The target is a bacterial ThiS family protein.

Target sequence: MASVEVTQHLYRYFPVLENNLLTASGATVRQVLDQVNLVAPGFLDYVLDERGHVRRHVNICVNQSMIADRVKLSDPVTEQDRVFIFQALSGG

Starting antibody Fv, with its heavy and light chains each numbered sequentially: VH: EVQLVESGGGLVQPGGSLRLSCAASGFTFDDFVMHWVRQAPGKGLEWVARIDTEDGDTRYADSVKGRFTISADTSKNTAYLQMNSLRAEDTAVYYCAKGEYLDGHYIIDVWGQGTLVTVSS VL: DIQMTQSPSSLSASVGDRVTITCRASQDISSGFNPGLAWYQQKPGKAPKLLIYWAFIPHSGVPSRFSGSGSGTDFTLTISSLQPEDFATYYCQQGLGDPVTFGQGTKVEIK

Computed backbone of the complex, before any changes:
């Protein structure tokens, strides 16, 4: 299972993500986010807009690379990968 | 959107005092960190002080400890740097900067344009 | 305090060149989620501007030619194809320690 990390901004809304549930199954970023949403209901609504696209203020990395597909979230994920979800800095 | 406007710089004699102000606008006054960073003419950046607006916690560089005091008035979205016992080596452009403490790291994302402090006889 | 050492102190380059700047921390700053390292650009008479944080995350609006990498104590800022507006001084900054500290700067000049 890939490791999943979120920035501390999200702990206020999803306290369960601060702890042991830092892994998720999935071959794509979308599948990984679906798994996180099972643990943290409402997570997909925070990350995705009503069309299913990643919201403007939300960023996702696989390892040290920003995802390329913000529309379908098709970027590949392997069990050695780290998926990191964070929001843009408030100043910019 | 986010703006930081410094004021209060000027010419002062050694041993004198100045109070710098940094008026902040364009963001929610929740959790942020205000920094003062200075730059002597032709030199690099030197961090001076910070205040965490959530709990009022402060830190100072050793070079200014005991002489400078950082404070914030959250009702005015304004940070201050009270500078006492000024020395020639305190001559610099003083930048106010806004940042966050995220996941164990200080990140500075917005800078003011700076205010010049000249300490000279 | 954590000291930050940049290399080189200055360099001359032509438009279109690939430029690399390195930053070394006196101790490991890669603990936790991401390295506590940021890169700033400063043009003469202007305030610094954030380019990269957490070693590799571009700040909003930063051109894609700017990238960061590294871990532990060794970090690199890369400009893949230097543009005329990129002639500036660049600073690294660690944010893991309290106080934060800056590198001494790297001046990038037109050749």
């Amino acid at each position: 299972m890939a490791s999943v990390e979120v920035t501390q901004h999200l702990y206020r809304y999803f306290p369960v993500l601060e702890n042991n549930l830092l892994t998720a199954s999935g071959a794509t970023v979308r599948q990984v986010l679906d798994q996180v949403n099972l643990v943290a209901p409402g997570f997909l609504d925070y990350v995705l807009d009503e069309r299913g696209h990643v919201r403007r203020h939300v960023n996702i990395c696989v390892n040290q690379s920003m995802i390329a597909d913000r529309v379908k979230l098709s970027d590949p994920v392997t069990e050695q990968d780290r998926v990191f979800i964070f929001q843009a800095l408030s100043g910019g | 959107e986010v703006q930081l406007v410094e004021s209060g710089g000027g010419l002062v004699q050694p041993g004198g005092s100045l109070r710098l102000s940094c008026a902040a606008s364009g963001f929610t006054f929740d959790d942020f960190v205000m920094h003062w960073v200075r730059q002597a003419p032709g030199k690099g950046l030197e961090w001076v002080a910070r205040i965490d607006t959530e709990d009022g916690d402060t830190r100072y560089a050793d070079s200014v400890k005991g002489r400078f005091t950082i404070s914030a008035d959250t009702s005015k979205n304004t940070a201050y740097l009270q500078m006492n016992s000024l020395r020639a080596e305190d001559t610099a452009v003083y930048y106010c900067a806004k940042g966050e403490y995220l996941d164990g790291h200080y990140i500075i994302d917005v800078w003011g344009q700076g205010t010049l402090v000249t300490v000279s006889s | 305090d954590i000291q930050m050492t940049q290399s080189p102190s200055s360099l001359s380059a032509s438009v279109g060149d690939r430029v690399t700047i390195t930053c070394r921390a006196s101790q490991d700053i890669s603990s936790g989620f991401n390295p506590g390292l940021a890169w700033y650009q400063q043009k003469p008479g202007k305030a610094p501007k954030l380019l990269i944080y957490w070693a590799f995350i571009p700040h909003s609006g930063v051109p894609s030619r700017f990238s960061g990498s590294g871990s532990g104590t060794d970090f690199t800022l890369t400009i893949s194809s230097l543009q005329p507006e990129d002639f500036a001084t660049y600073y690294c900054q660690q944010g893991l320690g309290d106080p934060v500290t800056f590198g001494q700067g790297t001046k990038v000049e037109i050749k």

All structures and changes in binding described here are computed predictions, not laboratory measurements.

Step 1. What does heavy D103N + light L96Y do to the starting design?

Result: The pair is predicted to be advantageous, and this design becomes the reference, the one that later swaps build on. In CDR-H3, heavy N103 gives up the aspartate's hydrogen bond to target T7 but gains bonds to target E5 and the V6 backbone. A neutral amide plausibly suits the acidic E5 better than another negative charge does. Light F33 also gains contacts along target S3 to E5, while some heavy-chain contacts with target Q8 and the bond from light N34 to target R82 disappear. Light 96, in CDR-L3, makes no lasting contact as either residue, though neither swap is tested alone.

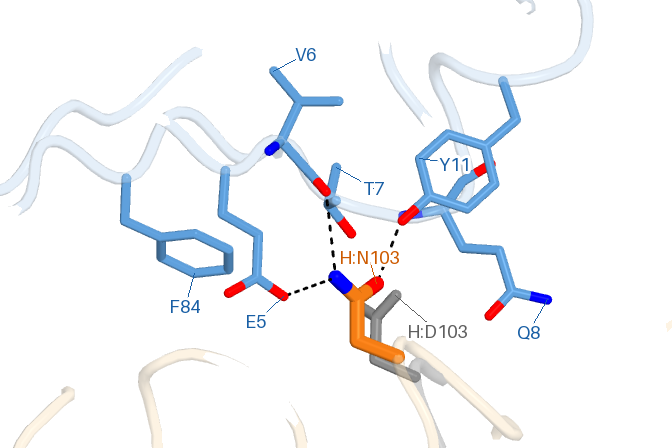
Heavy D103N, with the old side chain in gray, the new one in orange, and target residues including E5, V6, T7 and Q8 in blue. Only one of the repeated predictions is pictured each time, with dashes for its possible hydrogen bonds; only those that persist from model to model count as bonds in the text.

Step 2. How does heavy I107V + light F33M compare with the reference?

Result: It is a poorer predicted binder and is set aside. In CDR-L1, light F33 lies against target S3 to E5 and R82 to F84, and its backbone hydrogen-bonds to E5 and R82. Methionine keeps only the packing against E5 and R82, suggesting that a flexible chain covers these strands less well than the ring. Heavy 107, in CDR-H3, touches target L89 either way.

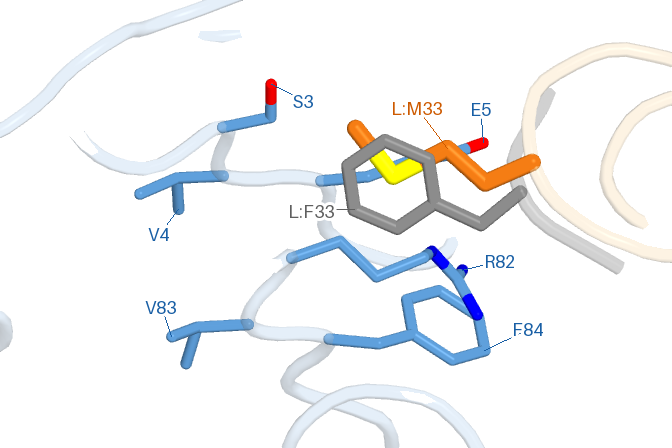
Light F33M beside target S3 to E5 and R82 to F84.

Step 3. What follows from light S30T + light F56Y?

Result: This is a better predicted binder, and both swaps join the reference. Light 30, in CDR-L1, has no stable contact before or after. In CDR-L2, light Y56 rests against target C61 and Q64 just as phenylalanine does. A hydroxyl may suit the polar surroundings of Q64, but the contacts do not explain the gain.

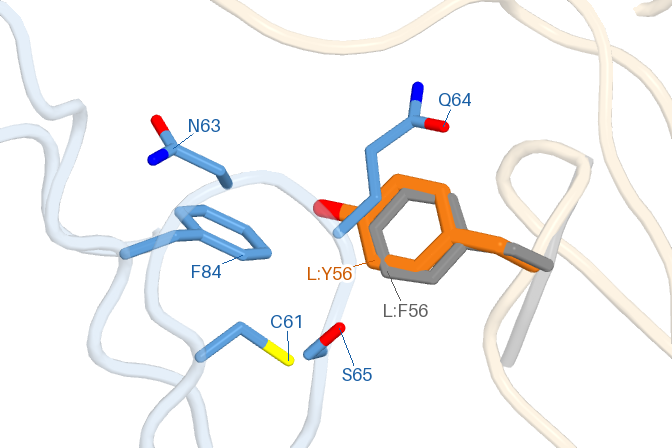
Light F56Y with target C61, N63, Q64 and S65.

Step 4. How does heavy N103F + heavy D109G fare?

Result: These CDR-H3 swaps are predicted to be severely damaging, so the reference stands. The variant cannot be placed reliably on the target, leaving its contacts unknown. Phenylalanine lacks the amide that heavy N103 offers target E5, and glycine removes the side chain with which heavy D109 meets target L89. Either could matter.

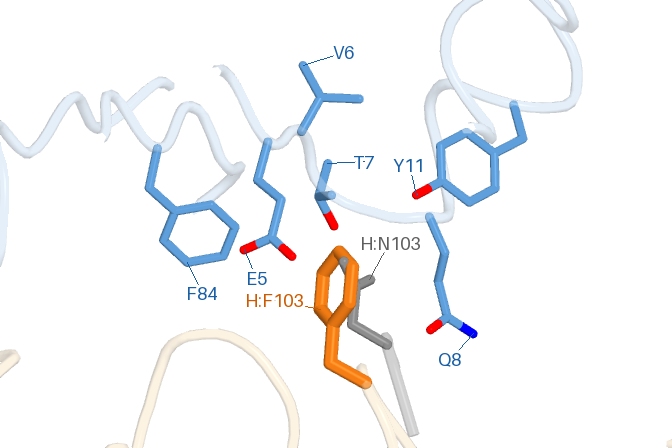
Heavy N103F near target E5 to Q8 and Y11.

Step 5. What is the effect of light G32E + light Y53F?

Result: The variant is a far poorer predicted binder and is dropped. No dependable bound arrangement emerges. In the reference, light G32 in CDR-L1 grazes target E5, so a glutamate there might be repelled. Framework residue light Y53 leans on target L89, and the loss of its hydroxyl cannot be judged separately.

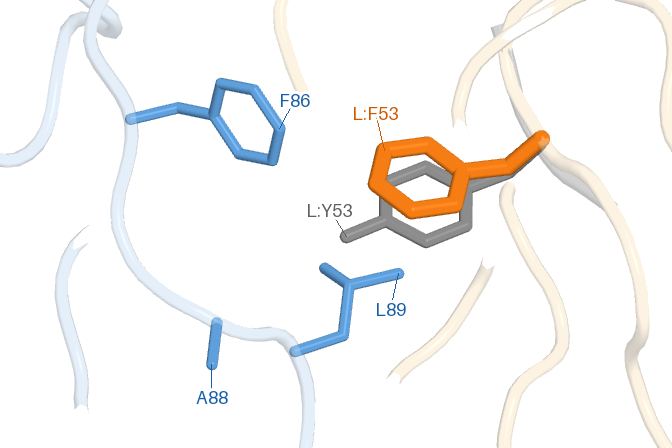
Light Y53F with target F86, A88 and L89.

Step 6. What happens with heavy N103D + light Y56H?

Result: The combination is predicted to be very damaging and is not kept. The modelled complex is too uncertain to read contacts from. Aspartate would return a negative charge to the neighborhood of target E5, while histidine would offer target C61 and Q64 a smaller, more polar ring.

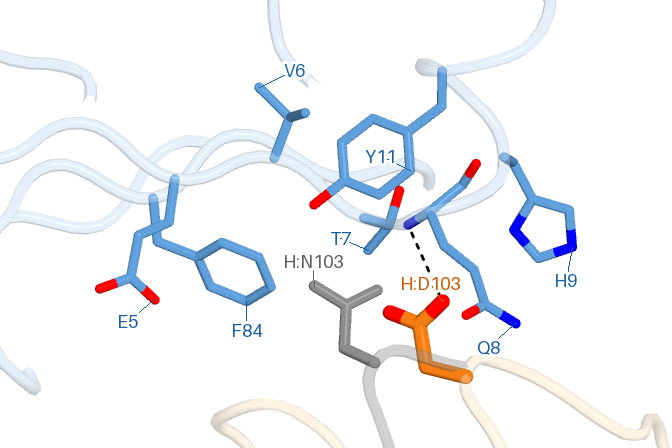
Heavy N103D alongside target E5 to H9.

Step 7. Where does light N34F + light Y53H leave the design?

Result: It becomes a much poorer predicted binder, and the reference is retained. Light F34, in CDR-L1, keeps the contact with target F84 and adds C61, light H53 still meets target L89, and light Y56 gains a hydrogen bond to target Q64. However, the backbone of light F33 loses its bond to target R82. The bulkier neighbor may shift that loop, or histidine may be a weaker partner for leucine.

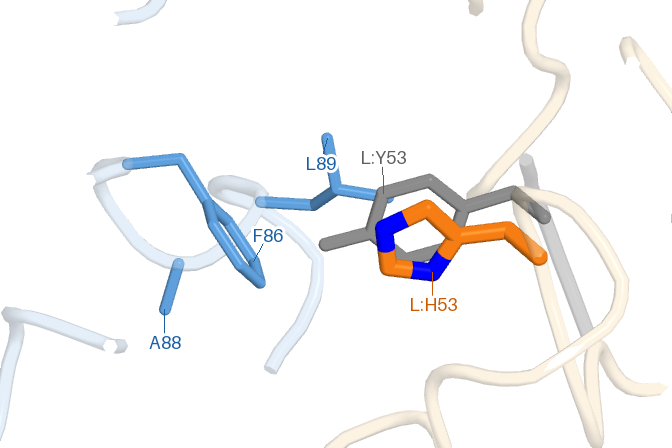
Light Y53H next to target F86, A88 and L89.

Step 8. What comes of heavy E100I + heavy Y101Q?

Result: Predicted to be strongly damaging, these CDR-H3 swaps are discarded. There is no trustworthy model of the new interface. In the reference, heavy E100 hydrogen-bonds to target H9, which an isoleucine side chain cannot do. Heavy Y101 only brushes target Q8, though it might help shape the loop.

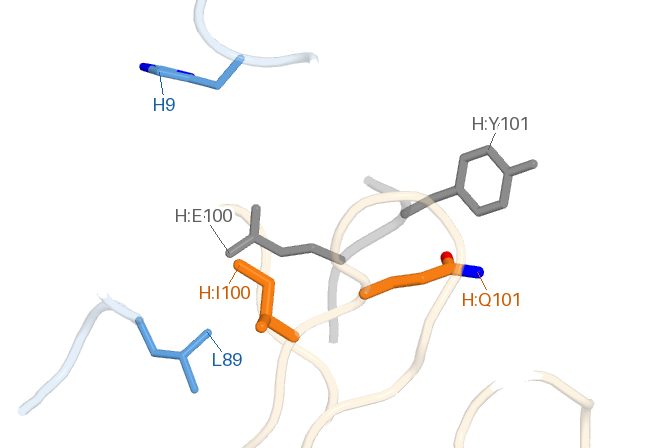
Heavy E100I + heavy Y101Q with target H9 and L89.

Step 9. How does the design respond to heavy D109N + light P35R?

Result: A far poorer predicted binder emerges, and neither swap is kept. Heavy N109 stays against target L89 and adds a hydrogen bond to the S90 backbone. Light R35, in CDR-L1, reaches target Q64, whereas proline has no lasting contact. Yet light F33 again loses its backbone bond to target R82, perhaps because the proline helps hold the loop in shape.

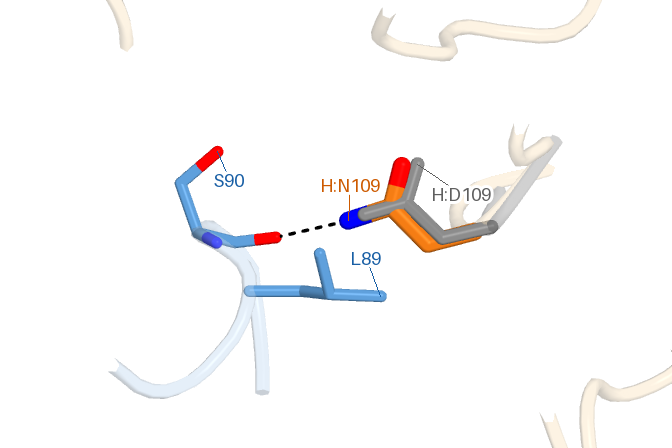
Heavy D109N beside target L89 and S90.

Step 10. What does heavy Y101W + light Y56S do?

Result: It is predicted to be highly damaging, leaving the reference unchanged. Heavy 101 only skims target Q8 with either ring. Light S56 hydrogen-bonds to the backbone of target Q64 but gives up tyrosine's packing against C61 and Q64. The new bond probably cannot make up for the lost aromatic surface.

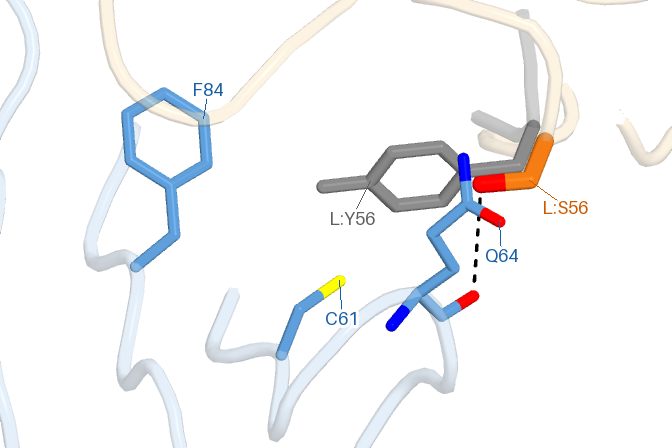
Light Y56S with target C61, Q64 and F84.

Step 11. How does heavy N103D + light Y56F compare?

Result: Restoring these starting residues gives a much poorer predicted binder, so the reference holds. Heavy D103 keeps contact with target T7 and Q8 but loses the bonds to E5 and the V6 backbone. Light F56 touches target Q64 but not C61. Light F33 also loses the contacts it gains in step 1, which suggests that heavy 103 influences how CDR-L1 sits on the same target strand.

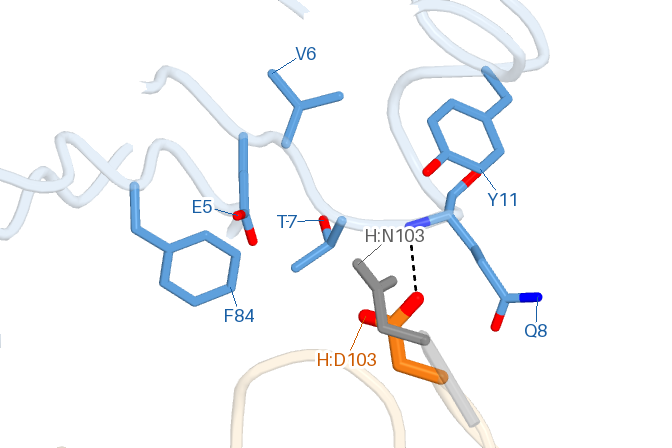
Heavy N103D near target E5 to Q8 and F84.

Step 12. What follows from heavy I107M + light F33W?

Result: The swaps are predicted to be very damaging and are left behind. Heavy M107 packs more fully against target L89 than isoleucine does, and light Y53 picks up target F86. Light W33 still covers target S3 to E5 and R82, but loses V83 and its own backbone bonds to E5 and R82. The larger ring may keep the loop from settling against the strands.

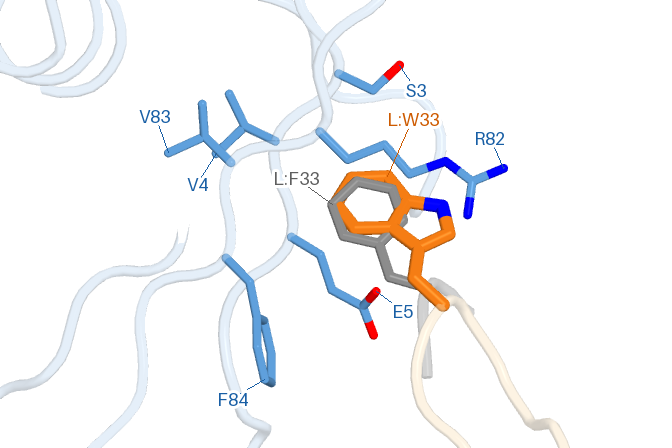
Light F33W with target S3 to E5 and R82 to F84.

Step 13. What is the effect of light F33I + light S60N?

Result: This design is a far poorer predicted binder and is not adopted. Light I33 touches target E5, R82 and F84 and keeps its backbone bond to E5, but loses S3, V4, V83 and the bond to R82. A branched side chain seems a poor substitute for the flat ring. In CDR-L2, light N60 gains packing and a hydrogen bond at the backbone of target G92, without rescuing the pair.

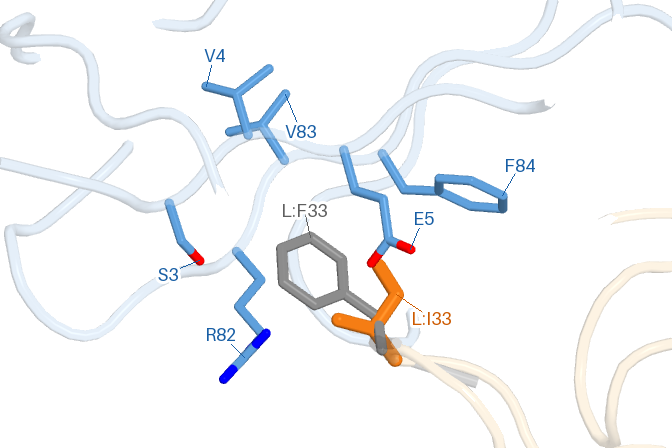
Light F33I beside target S3 to E5 and R82 to F84.

Step 14. What happens with heavy G104V + light F33I?

Result: The pairing is predicted to be severely damaging, and the reference remains. Light I33 now touches only target R82 and F84, with no backbone bonds. In CDR-H3, heavy V104 loses glycine's faint contact with target Q8, and the adjacent heavy N103 loses its bond to target E5. Valine may restrict a backbone shape that glycine allows.

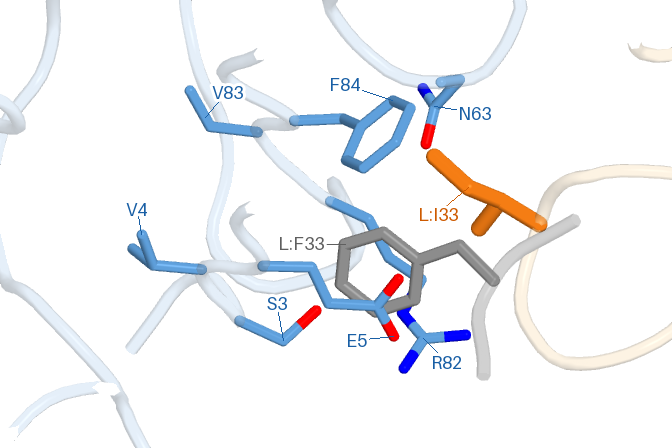
Light F33I with target S3 to E5, N63 and R82 to F84.

Step 15. How does heavy N103Q + light S60T fare?

Result: It is a poorer predicted binder and is not carried forward. Heavy Q103 reproduces asparagine's contacts with target E5 to Q8, and light T60 just reaches target G92, where serine makes no stable contact. The contacts do not account for the decline, though the longer glutamine may be harder to hold in place.

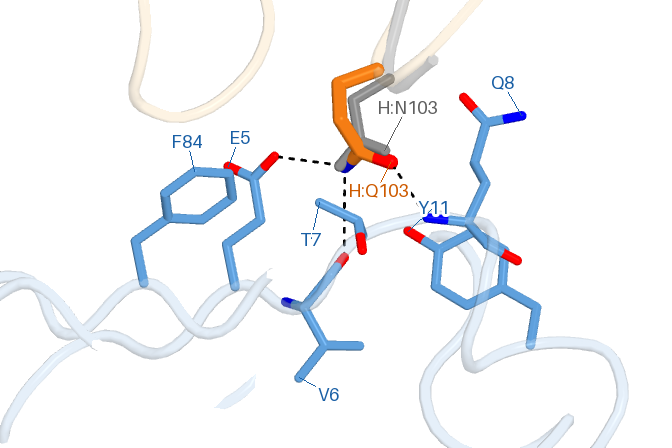
Heavy N103Q alongside target E5 to Q8 and Y11.

The best design overall is the reference from step 3, a far better predicted binder than the start, with a confidently modelled interface. It carries heavy D103N + light S30T + light F56Y + light L96Y.

Final sequence: VH: EVQLVESGGGLVQPGGSLRLSCAASGFTFDDFVMHWVRQAPGKGLEWVARIDTEDGDTRYADSVKGRFTISADTSKNTAYLQMNSLRAEDTAVYYCAKGEYLNGHYIIDVWGQGTLVTVSS VL: DIQMTQSPSSLSASVGDRVTITCRASQDITSGFNPGLAWYQQKPGKAPKLLIYWAYIPHSGVPSRFSGSGSGTDFTLTISSLQPEDFATYYCQQGYGDPVTFGQGTKVEIK

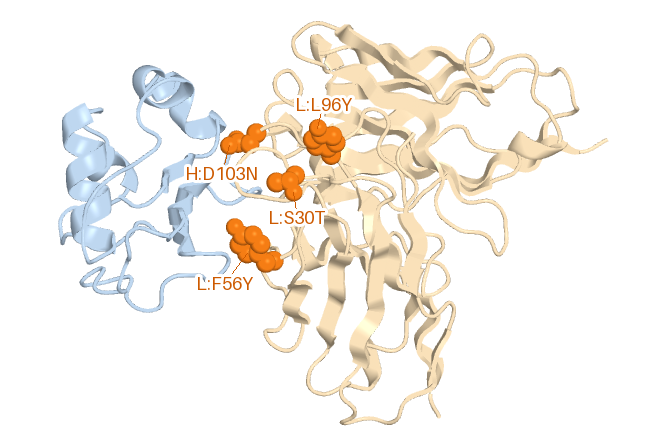
The whole final complex, with the target in pale blue, the binder in pale orange and the side chains that differ from the start as orange spheres.

For this target, the predictions favor a short, neutral amide at heavy 103, bonding to target E5 and the backbone of V6 and Q8. They favor phenylalanine at light 33, spanning the target strands with its backbone bonded to E5 and R82, and tyrosine at light 56 against target C61 and Q64. Around these, heavy E100 bonds to target H9, while light Y53, light H59 and heavy D109 surround target L89. Light W54 and I57, which are never varied, cover the hydrophobic patch at target M66, F84 and F86.

Because the swaps come in pairs, each preference is an inference. The predictions argue against aspartate or a longer or bulkier side chain at heavy 103, against methionine, isoleucine or tryptophan at light 33, and against smaller polar residues at light 56. They also disfavor changes that disturb the backbone bonds of light 33, even when new contacts appear elsewhere.